User: What is the target, and where does the binder sit on it?

Expert: The target is an MGMT family protein from the PVC group of bacteria, possibly a single domain of it. The binder, a nanobody, is modelled against a patch of short helical stretches and loops that includes the C-terminal tail. Every structure and outcome here is a prediction, with no binding measurements behind it.

User: These are the sequences, each numbered sequentially, without an antibody numbering scheme.

Target: MLSGTVSHKPTAFQARVYAAVRLIPRGRVTTYKLVAQYLGCRSWRAVGQALKHNPYAFTRLAAVRRQGLVPVPCHRVIATDGTLGGFEGRRGGAALKRKRALLAAEGVRFQQGRLVDPAGLYSFTV

Starting nanobody: QVQLVETGGGLVQPGGSLRLSCTASGFNVGDAYPTWYRQAPGKQRELVAVIYAGSDSTNYTDSVRGRFTISRDNTKNMVYLQMNSLKPEDTAVYYCNVPPSISWGQGTQVTVSS

The two are predicted to dock like this:
């Protein structure tokens, strides 16, 4: 039982992804591609993998805070085409409902599966 | 820096048509969501139409659906809004944008009056 026993320390790449994603303000979203561009990384799929394994997610907010850790808002990262993409390693079902609910609580709305207001997109560059 | 220039507005009678054009510079088309907004006197700016990045999927505010068509020409870095069956309620200054950019142009006035 590897993940349950220890210092599950993020890799250097995961840490960079989490730091970047932490910059996304409440009520805004960005895309996997934009995160990758900000990091100088050519693979937005690798960004997605880092976020799939995010131990600091808002779905675990109480536990993250009890440990004195800073949460990482992976739910604020969506697919380039304006769809939710994945969440917690899933692309449907209860996981996407949780992602949509977290975003809805922040005022970010989706209609017919796509981001309603593009002004909610966050760029790490001005 | 993103720069946006809207053209094609004017005065038109109800039922008429206009085609708006927008030149955008300084944006990566693959990462942007070409968008039209409008602002009527005394109102807040509202979304009219959007094209999502990475696809040709579009969306429209309900009041223009079926009458307006957003399109783009990536080779010319242009965004368009074809407006048909215009109504007095469509009177506004129209703005294009390419989110995630937050820059705005001066817009183009559309006036629908008999």
């Amino acid at each position: 039982m590897l993940s349950g026993t220890v210092s599950h320390k993020p890799t250097a790449f995961q840490a960079r992804v989490y730091a970047a994603v932490r910059l996304i303000p409440r009520g805004r979203v960005t895309t996997y591609k934009l995160v990758a561009q900000y990091l100088g990384c050519r693979s937005w799929r690798a960004v997605g993998q880092a976020l799939k394994h995010n131990p600091y997610a808002f779905t675990r907010l109480a536990a993250v805070r009890r440990q004195g850790l800073v949460p990482v808002p992976c739910h604020r990262v969506i697919a380039t085409d304006g769809t939710l993409g994945g969440f917690e390693g899933r692309r449907g079902g209860a996981a996407l409902k949780r992602k949509r609910a977290l975003l809805a609580a922040e005022g970010v709305r989706f209609q017919q599966g796509r981001l309603v207001d593009p002004a909610g997109l966050y760029s790490f560059t001005v | 820096q993103v720069q946006l220039v809207e053209t094609g507005g004017g005065l038109v009678q109800p039922g008429g048509s206009l085609r708006l054009s927008c030149t955008a510079s300084g944006f990566n088309v693959g990462d942007a969501y070409p968008t039209w907004y409008r602002q009527a006197p005394g109102k807040q700016r509202e979304l009219v139409a959007v094209i999502y990045a990475g696809s040709d999927s579009t969306n429209y505010t309900d009041s223009v659906r079926g009458r307006f068509t957003i399109s783009r020409d990536n080779t010319k870095n242009m965004v368009y809004l074809q407006m048909n069956s215009l109504k007095p309620e469509d009177t506004a200054v129209y703005y294009c944008n390419v989110p995630p950019s937050i820059s705005w142009g001066q817009g183009t006035q559309v006036t629908v009056s008999s």

With that nanobody as the current lead, what do the mutations G54F and P100N do?

Expert: The binder's Gly54, in CDR2, grazes target Thr80, while Pro100, in CDR3, rests on target Leu121 and Ser123. The design ranks far worse and has no reliable pose. Losing the proline's rigid, nonpolar ring could be responsible, but so could crowding from the phenylalanine.

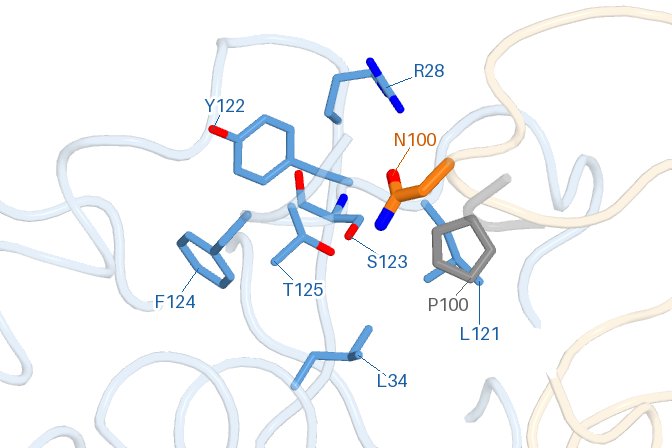
P100N overlaid on the earlier pose near target Leu121 and Ser123, with the old side chain gray, the new one orange and target residues blue. The close-ups each come from a single predicted structure, whose polar contacts are dashed; a bond that most other predictions lack is treated as absent in the text.

User: What about N28F with P99I?

Expert: Asn28, in CDR1, brushes target Gln37, and Pro99, in CDR3, lies against target Pro118. This pair ranks worse. Phe28 finds no lasting partner, while Ile99 touches target Pro118 and Leu121. That added contact brings no net gain, though either mutation could be at fault.

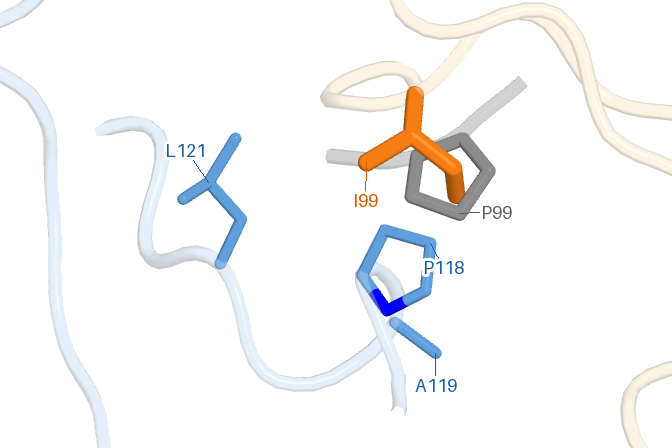
P99I beside target Pro118, Ala119 and Leu121.

User: And Y52V with S55T, both in CDR2?

Expert: Tyr52 lies against target Asp81 and Arg114 and hydrogen-bonds to the backbone of Leu115. The binder's Ser55 only skims the same aspartate and arginine. The result ranks far worse, with no dependable placement. Valine lacks tyrosine's reach and hydroxyl, a likely cause, although S55T may contribute.

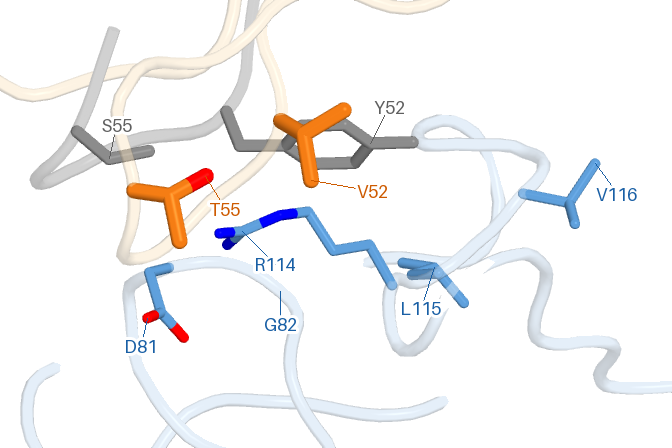
Y52V and S55T overlaid on the earlier pose near target Asp81, Arg114 and Leu115.

User: How does Y33H with Y52F fare?

Expert: Tyr33, in CDR1, hydrogen-bonds to the target backbone at Thr80 and Gly82 and contacts Gly82, Pro118 and Leu121. The binder's Tyr52 has its backbone bond to target Leu115. Replacing both gives a design that ranks far worse and cannot be placed with confidence. Both new residues are aromatic, which suggests that a ring alone is insufficient at one or both positions.

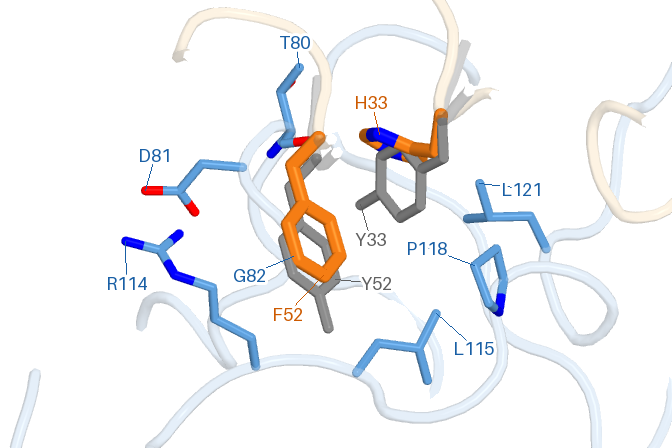
Y33H and Y52F overlaid on the earlier pose near target Thr80, Gly82 and Leu115.

User: What happens with D31V?

Expert: Asp31, in CDR1, forms a salt bridge with target Lys33 and a hydrogen bond with Gln37. The valine design ranks better and becomes the current lead. Val31 gives up those polar bonds and nestles against target Lys33 and Leu34. Exposed salt bridges often gain little over contact with water, so covering the leucine and the lysine's hydrocarbon stem is probably worth more.

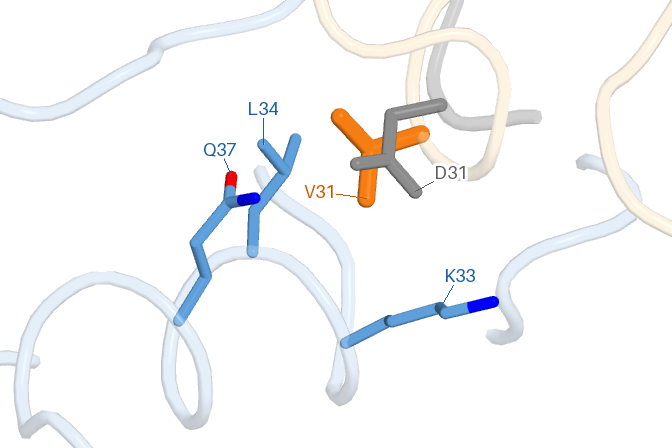
D31V beside target Lys33, Leu34 and Gln37.

User: What does Y33W do on that background?

Expert: Tyr33 bonds to the target backbone at Thr80 and Gly82 and leans on Pro118 and Leu121. Tryptophan ranks worse. It adds packing against target Gly82 and Leu115 and keeps the Thr80 bond, but loses the bond to Gly82. A hydroxyl can both donate and accept hydrogen bonds, and that seems to matter more here than a larger ring.

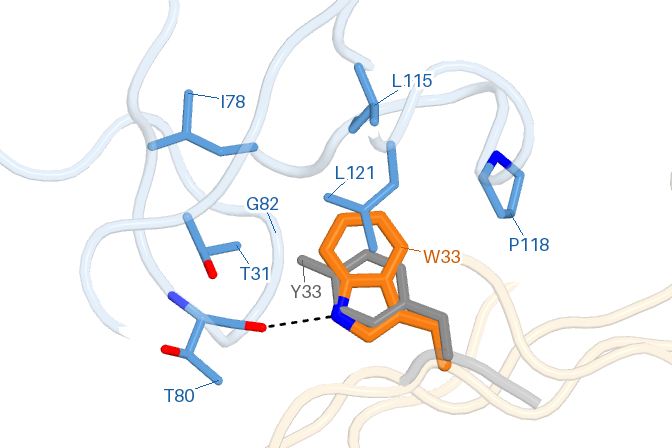
Y33W among target Thr80, Gly82, Leu115, Pro118 and Leu121.

User: How about A53M with P99I?

Expert: Ala53, in CDR2, sits at the edge of target Thr80 and Asp81, and the binder's Pro99 touches target Pro118. The combination ranks far worse, and its pose is uncertain. Both designs containing Ile99 lose ground, but each has a second mutation, so the isoleucine is only a suspect.

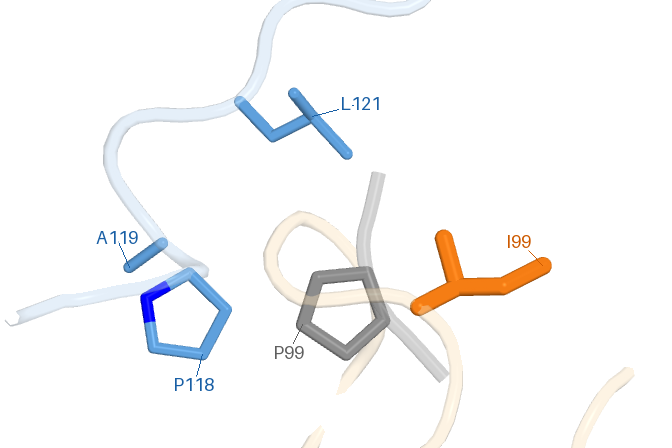
P99I with target Pro118, Ala119 and Leu121.

User: And N28Y with P100W?

Expert: Asn28 lightly touches target Gln37. In the current lead, Pro100 meets target Leu34, Leu121 and Ser123. With both mutations the design ranks far worse, and no convincing pose emerges. Tryptophan may be too large for the proline's niche, though the tyrosine's effect cannot be separated out.

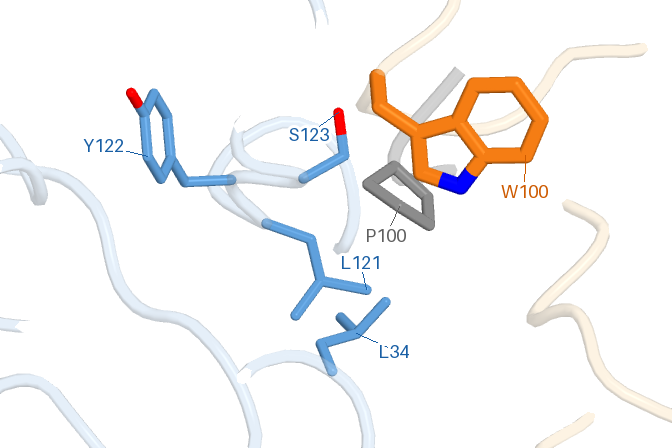
P100W overlaid on the earlier pose near target Leu34, Leu121 and Ser123.

User: What comes of S57R and I102R?

Expert: Ser57, in CDR2, touches and hydrogen-bonds to target Arg114, while Ile102, in CDR3, has no consistent partner. This design ranks better, so both arginines join Val31 in the current lead. Arg57 lies against target Arg114, and Arg102 comes near target Arg28. Arginines can stack despite their like charges, but these contacts do not really explain the gain or show which mutation supplies it.

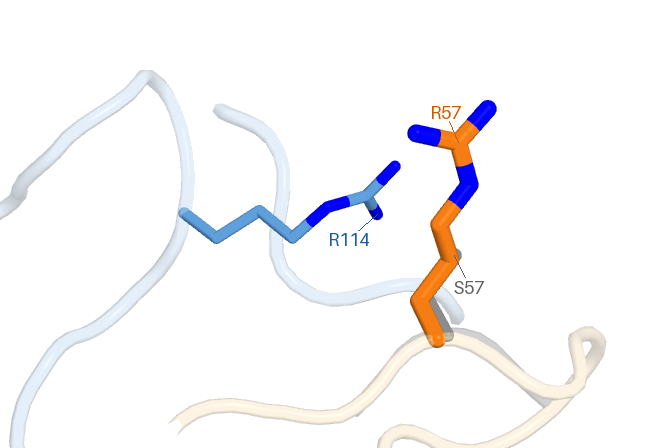
S57R beside target Arg114.

User: What about V31Y with P100M?

Expert: Val31 covers target Lys33 and Leu34, and the binder's Pro100 contacts target Leu34, Leu121 and Ser123. The pair ranks far worse, leaving no trustworthy pose. Both replacements are bulkier and may crowd the area around target Leu34.

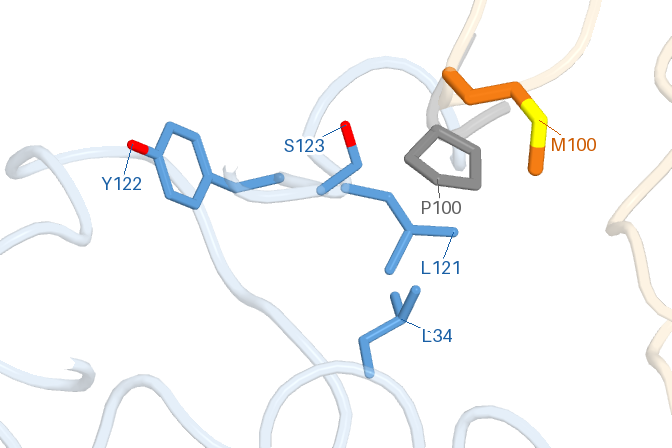
P100M overlaid on the earlier pose near target Leu34, Leu121 and Ser123.

User: How do V50F and P99A fare together?

Expert: Val50, in CDR2, and Pro99 both rest on target Pro118. The new design ranks better and takes over as the current lead. Phe50 spans target Val116 and Pro118, and Ala99 keeps its contact with that proline. The binder's Tyr52 now touches target Gly82, while framework Tyr37 loses a bond to the backbone of target Ala119. Wider nonpolar coverage plausibly helps, but the alanine may share the credit.

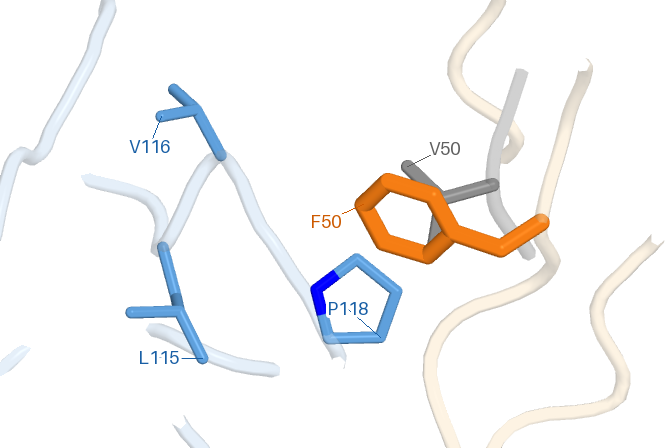
V50F beside target Leu115, Val116 and Pro118.

User: What if F50M follows?

Expert: Phe50 lies across target Val116 and Pro118. With methionine there, the design ranks worse. Met50 keeps only the Pro118 contact, and the binder's Thr35 also comes to touch that proline. This single mutation supports the idea that a broad, flat ring covers the patch more effectively than a flexible chain.

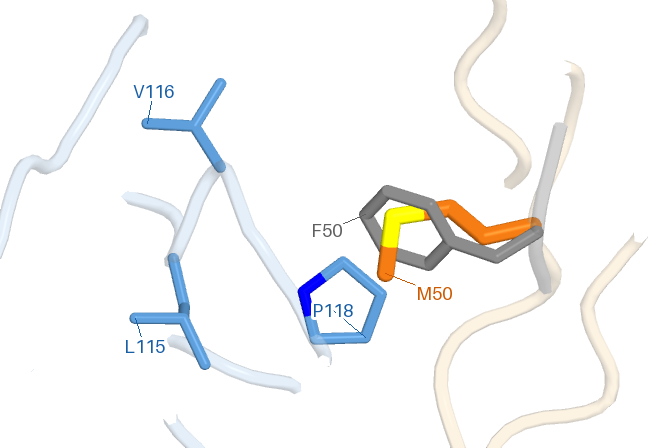
F50M beside target Leu115, Val116 and Pro118.

User: And A53N with P100Q?

Expert: Ala53 skims target Thr80 and Asp81, while the binder's Pro100 now sits against target Leu34, Leu121, Tyr122 and Ser123. Together the mutations rank worse. Asn53 touches target Thr80. Gln100 makes a backbone hydrogen bond with target Arg28 and contacts Pro118 and Leu121.

The binder's Val2 and Phe27 pick up contacts on the target's tail, but its Asn28, Phe50 and Ala99 lose theirs with target Gln37, Val116 and Pro118, respectively. The nanobody seems to shift, perhaps because the proline no longer braces CDR3.

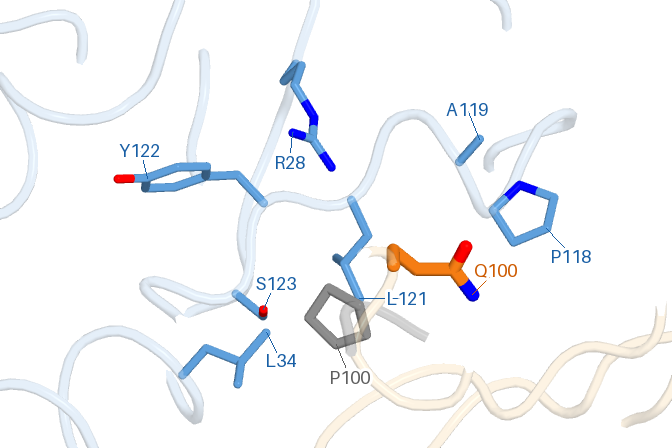
P100Q among target Arg28, Leu34, Pro118 and Leu121.

User: What do Y52I and P100S do?

Expert: Tyr52 contacts target Asp81, Gly82 and Arg114 and bonds to the Leu115 backbone. The binder's Pro100 sits between target Leu34 and the tail. This design ranks far worse, without a credible pose. Isoleucine cannot make the side-chain hydrogen bond and serine offers little nonpolar surface, so either could account for it.

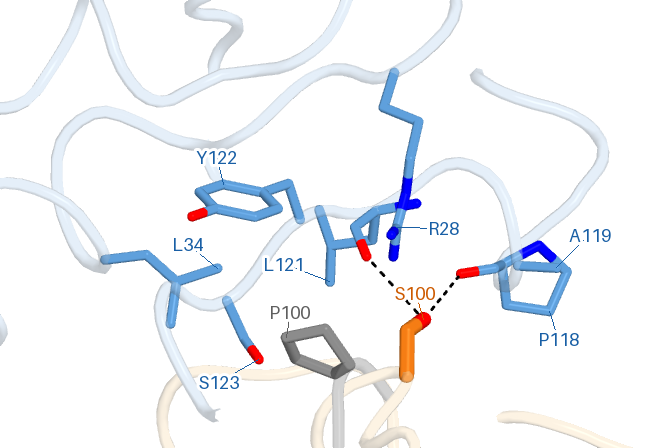
P100S with target Leu34, Leu121, Tyr122 and Ser123.

User: How about N28T with V31D?

Expert: In the current lead, Asn28 hydrogen-bonds to target Gln37, and Val31 touches target Lys33 and Leu34. The design ranks worse. Asp31 restores its salt bridge to target Lys33 and bond to Gln37, but Thr28 has no stable contact, and neither Asp31 nor Pro100 packs against target Leu34. That agrees with a preference for covering the leucine, although losing Asn28 may also cost something.

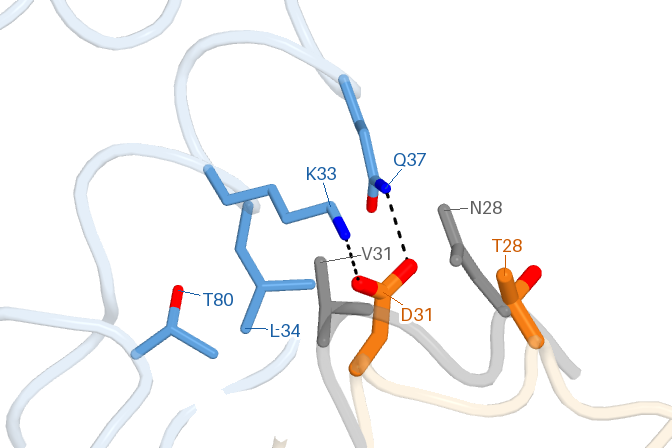
V31D and N28T beside target Lys33, Leu34 and Gln37.

User: And G30L with F50V?

Expert: Gly30, in CDR1, grazes target Lys33 and Thr80, and the binder's Phe50 covers target Val116 and Pro118. These mutations leave the design ranking worse. Leu30 makes no firmer contact than glycine, and Val50 reaches only target Pro118, which the binder's Thr35 also touches. Tyr52 loses its contact with target Gly82. As with methionine, uncovering target Val116 is a likely cost, though G30L could add to it.

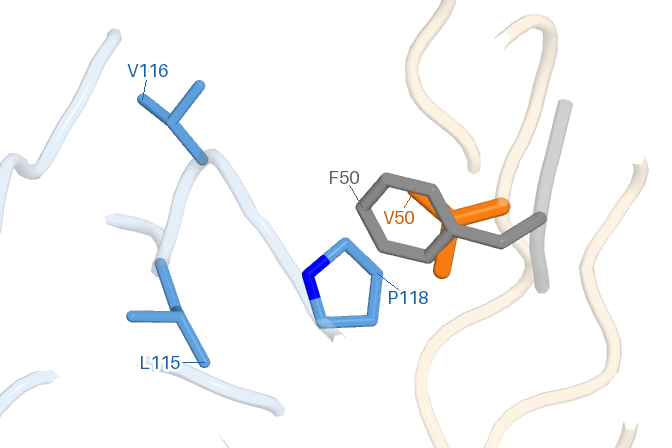
F50V beside target Leu115, Val116 and Pro118.

User: What happens with Y52R and R102E?

Expert: Tyr52 lies along target Asp81, Gly82 and Arg114, bonded to the Leu115 backbone. In the current lead, Arg102 hydrogen-bonds to the backbone of target Ser123. The outcome is a design that ranks far worse and has no well-defined pose. Losing the tyrosine may be enough, but the charge reversal in CDR3 could matter too.

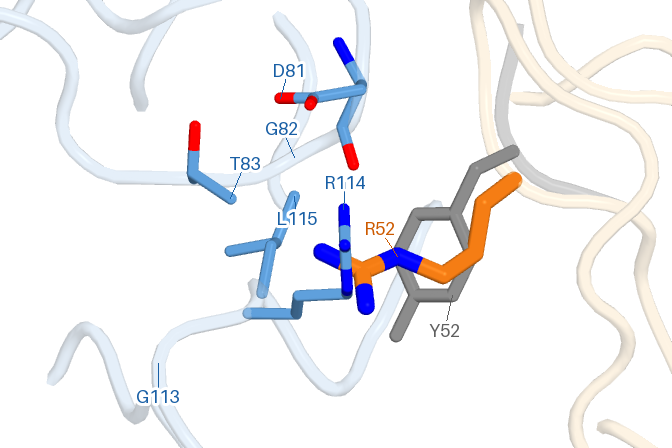
Y52R overlaid on the earlier pose near target Asp81, Arg114 and Leu115.

User: What does V31E do?

Expert: Val31 rests on target Lys33 and Leu34. Glutamate ranks worse. It only brushes target Lys33 and Gln37, and the binder's Asn28 loses its bond to that glutamine. As with aspartate, an opposite charge near the lysine appears less useful than compact nonpolar contact.

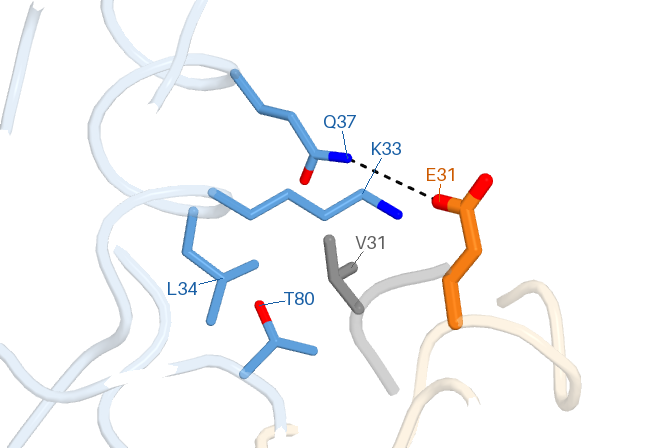
V31E beside target Lys33, Leu34 and Gln37.

User: And Y52K?

Expert: Tyr52 packs against target Asp81, Gly82 and Arg114 and bonds to the Leu115 backbone. Lysine ranks far worse, and the pose becomes unreliable. This mutation stands alone, so it shows that the prediction depends on the tyrosine. The nearby aspartate apparently cannot compensate for losing the ring and hydroxyl.

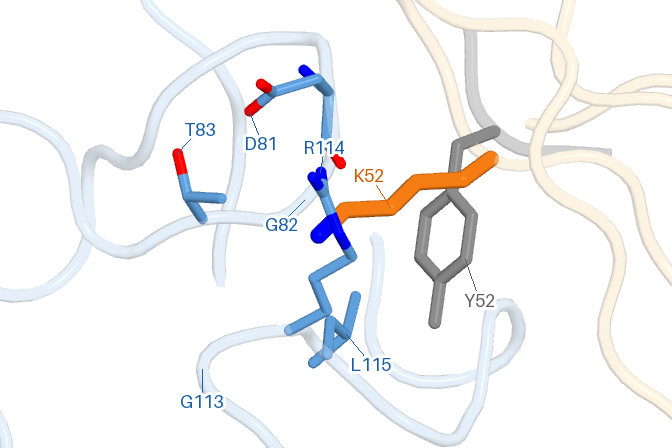
Y52K overlaid on the earlier pose near target Asp81, Arg114 and Leu115.

User: Which design is best overall?

Expert: The one carrying D31V, V50F, S57R, P99A and I102R. It ranks far better than the start, and its interface is predicted with confidence.

Final nanobody: QVQLVETGGGLVQPGGSLRLSCTASGFNVGVAYPTWYRQAPGKQRELVAFIYAGSDRTNYTDSVRGRFTISRDNTKNMVYLQMNSLKPEDTAVYYCNVAPSRSWGQGTQVTVSS

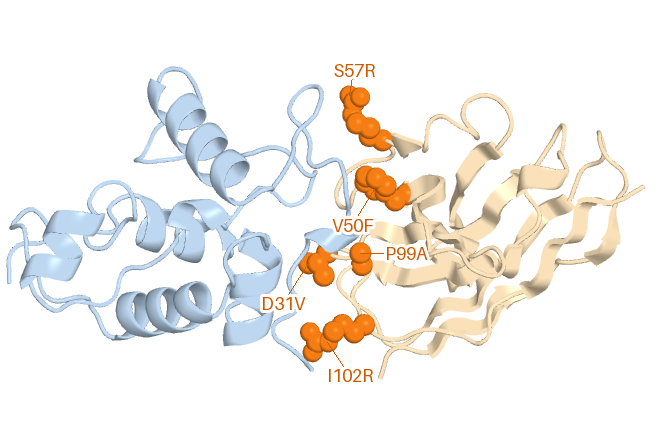
The final complex, with the target pale blue, the binder pale orange and side chains that differ from the start as orange spheres.

User: So what does this target want from a binder?

Expert: The predictions favor tyrosines at binder positions 33 and 52, hydrogen-bonded to the target backbone at Thr80 and Gly82 and at Leu115, respectively. They also favor a compact nonpolar residue at binder position 31, against target Lys33 and Leu34, and phenylalanine at 50, across target Val116 and Pro118.

Proline looks safest at binder position 100, between target Leu34 and the tail, although it is only ever replaced alongside another mutation. The binder's Asn28, Arg57, Ala99 and Arg102 fit the best model, but their individual value is unresolved.

The predictions argue against replacing either tyrosine, putting an acid at binder position 31 or shrinking the side chain at 50. More tentatively, they discourage added bulk at binder positions 99 and 100.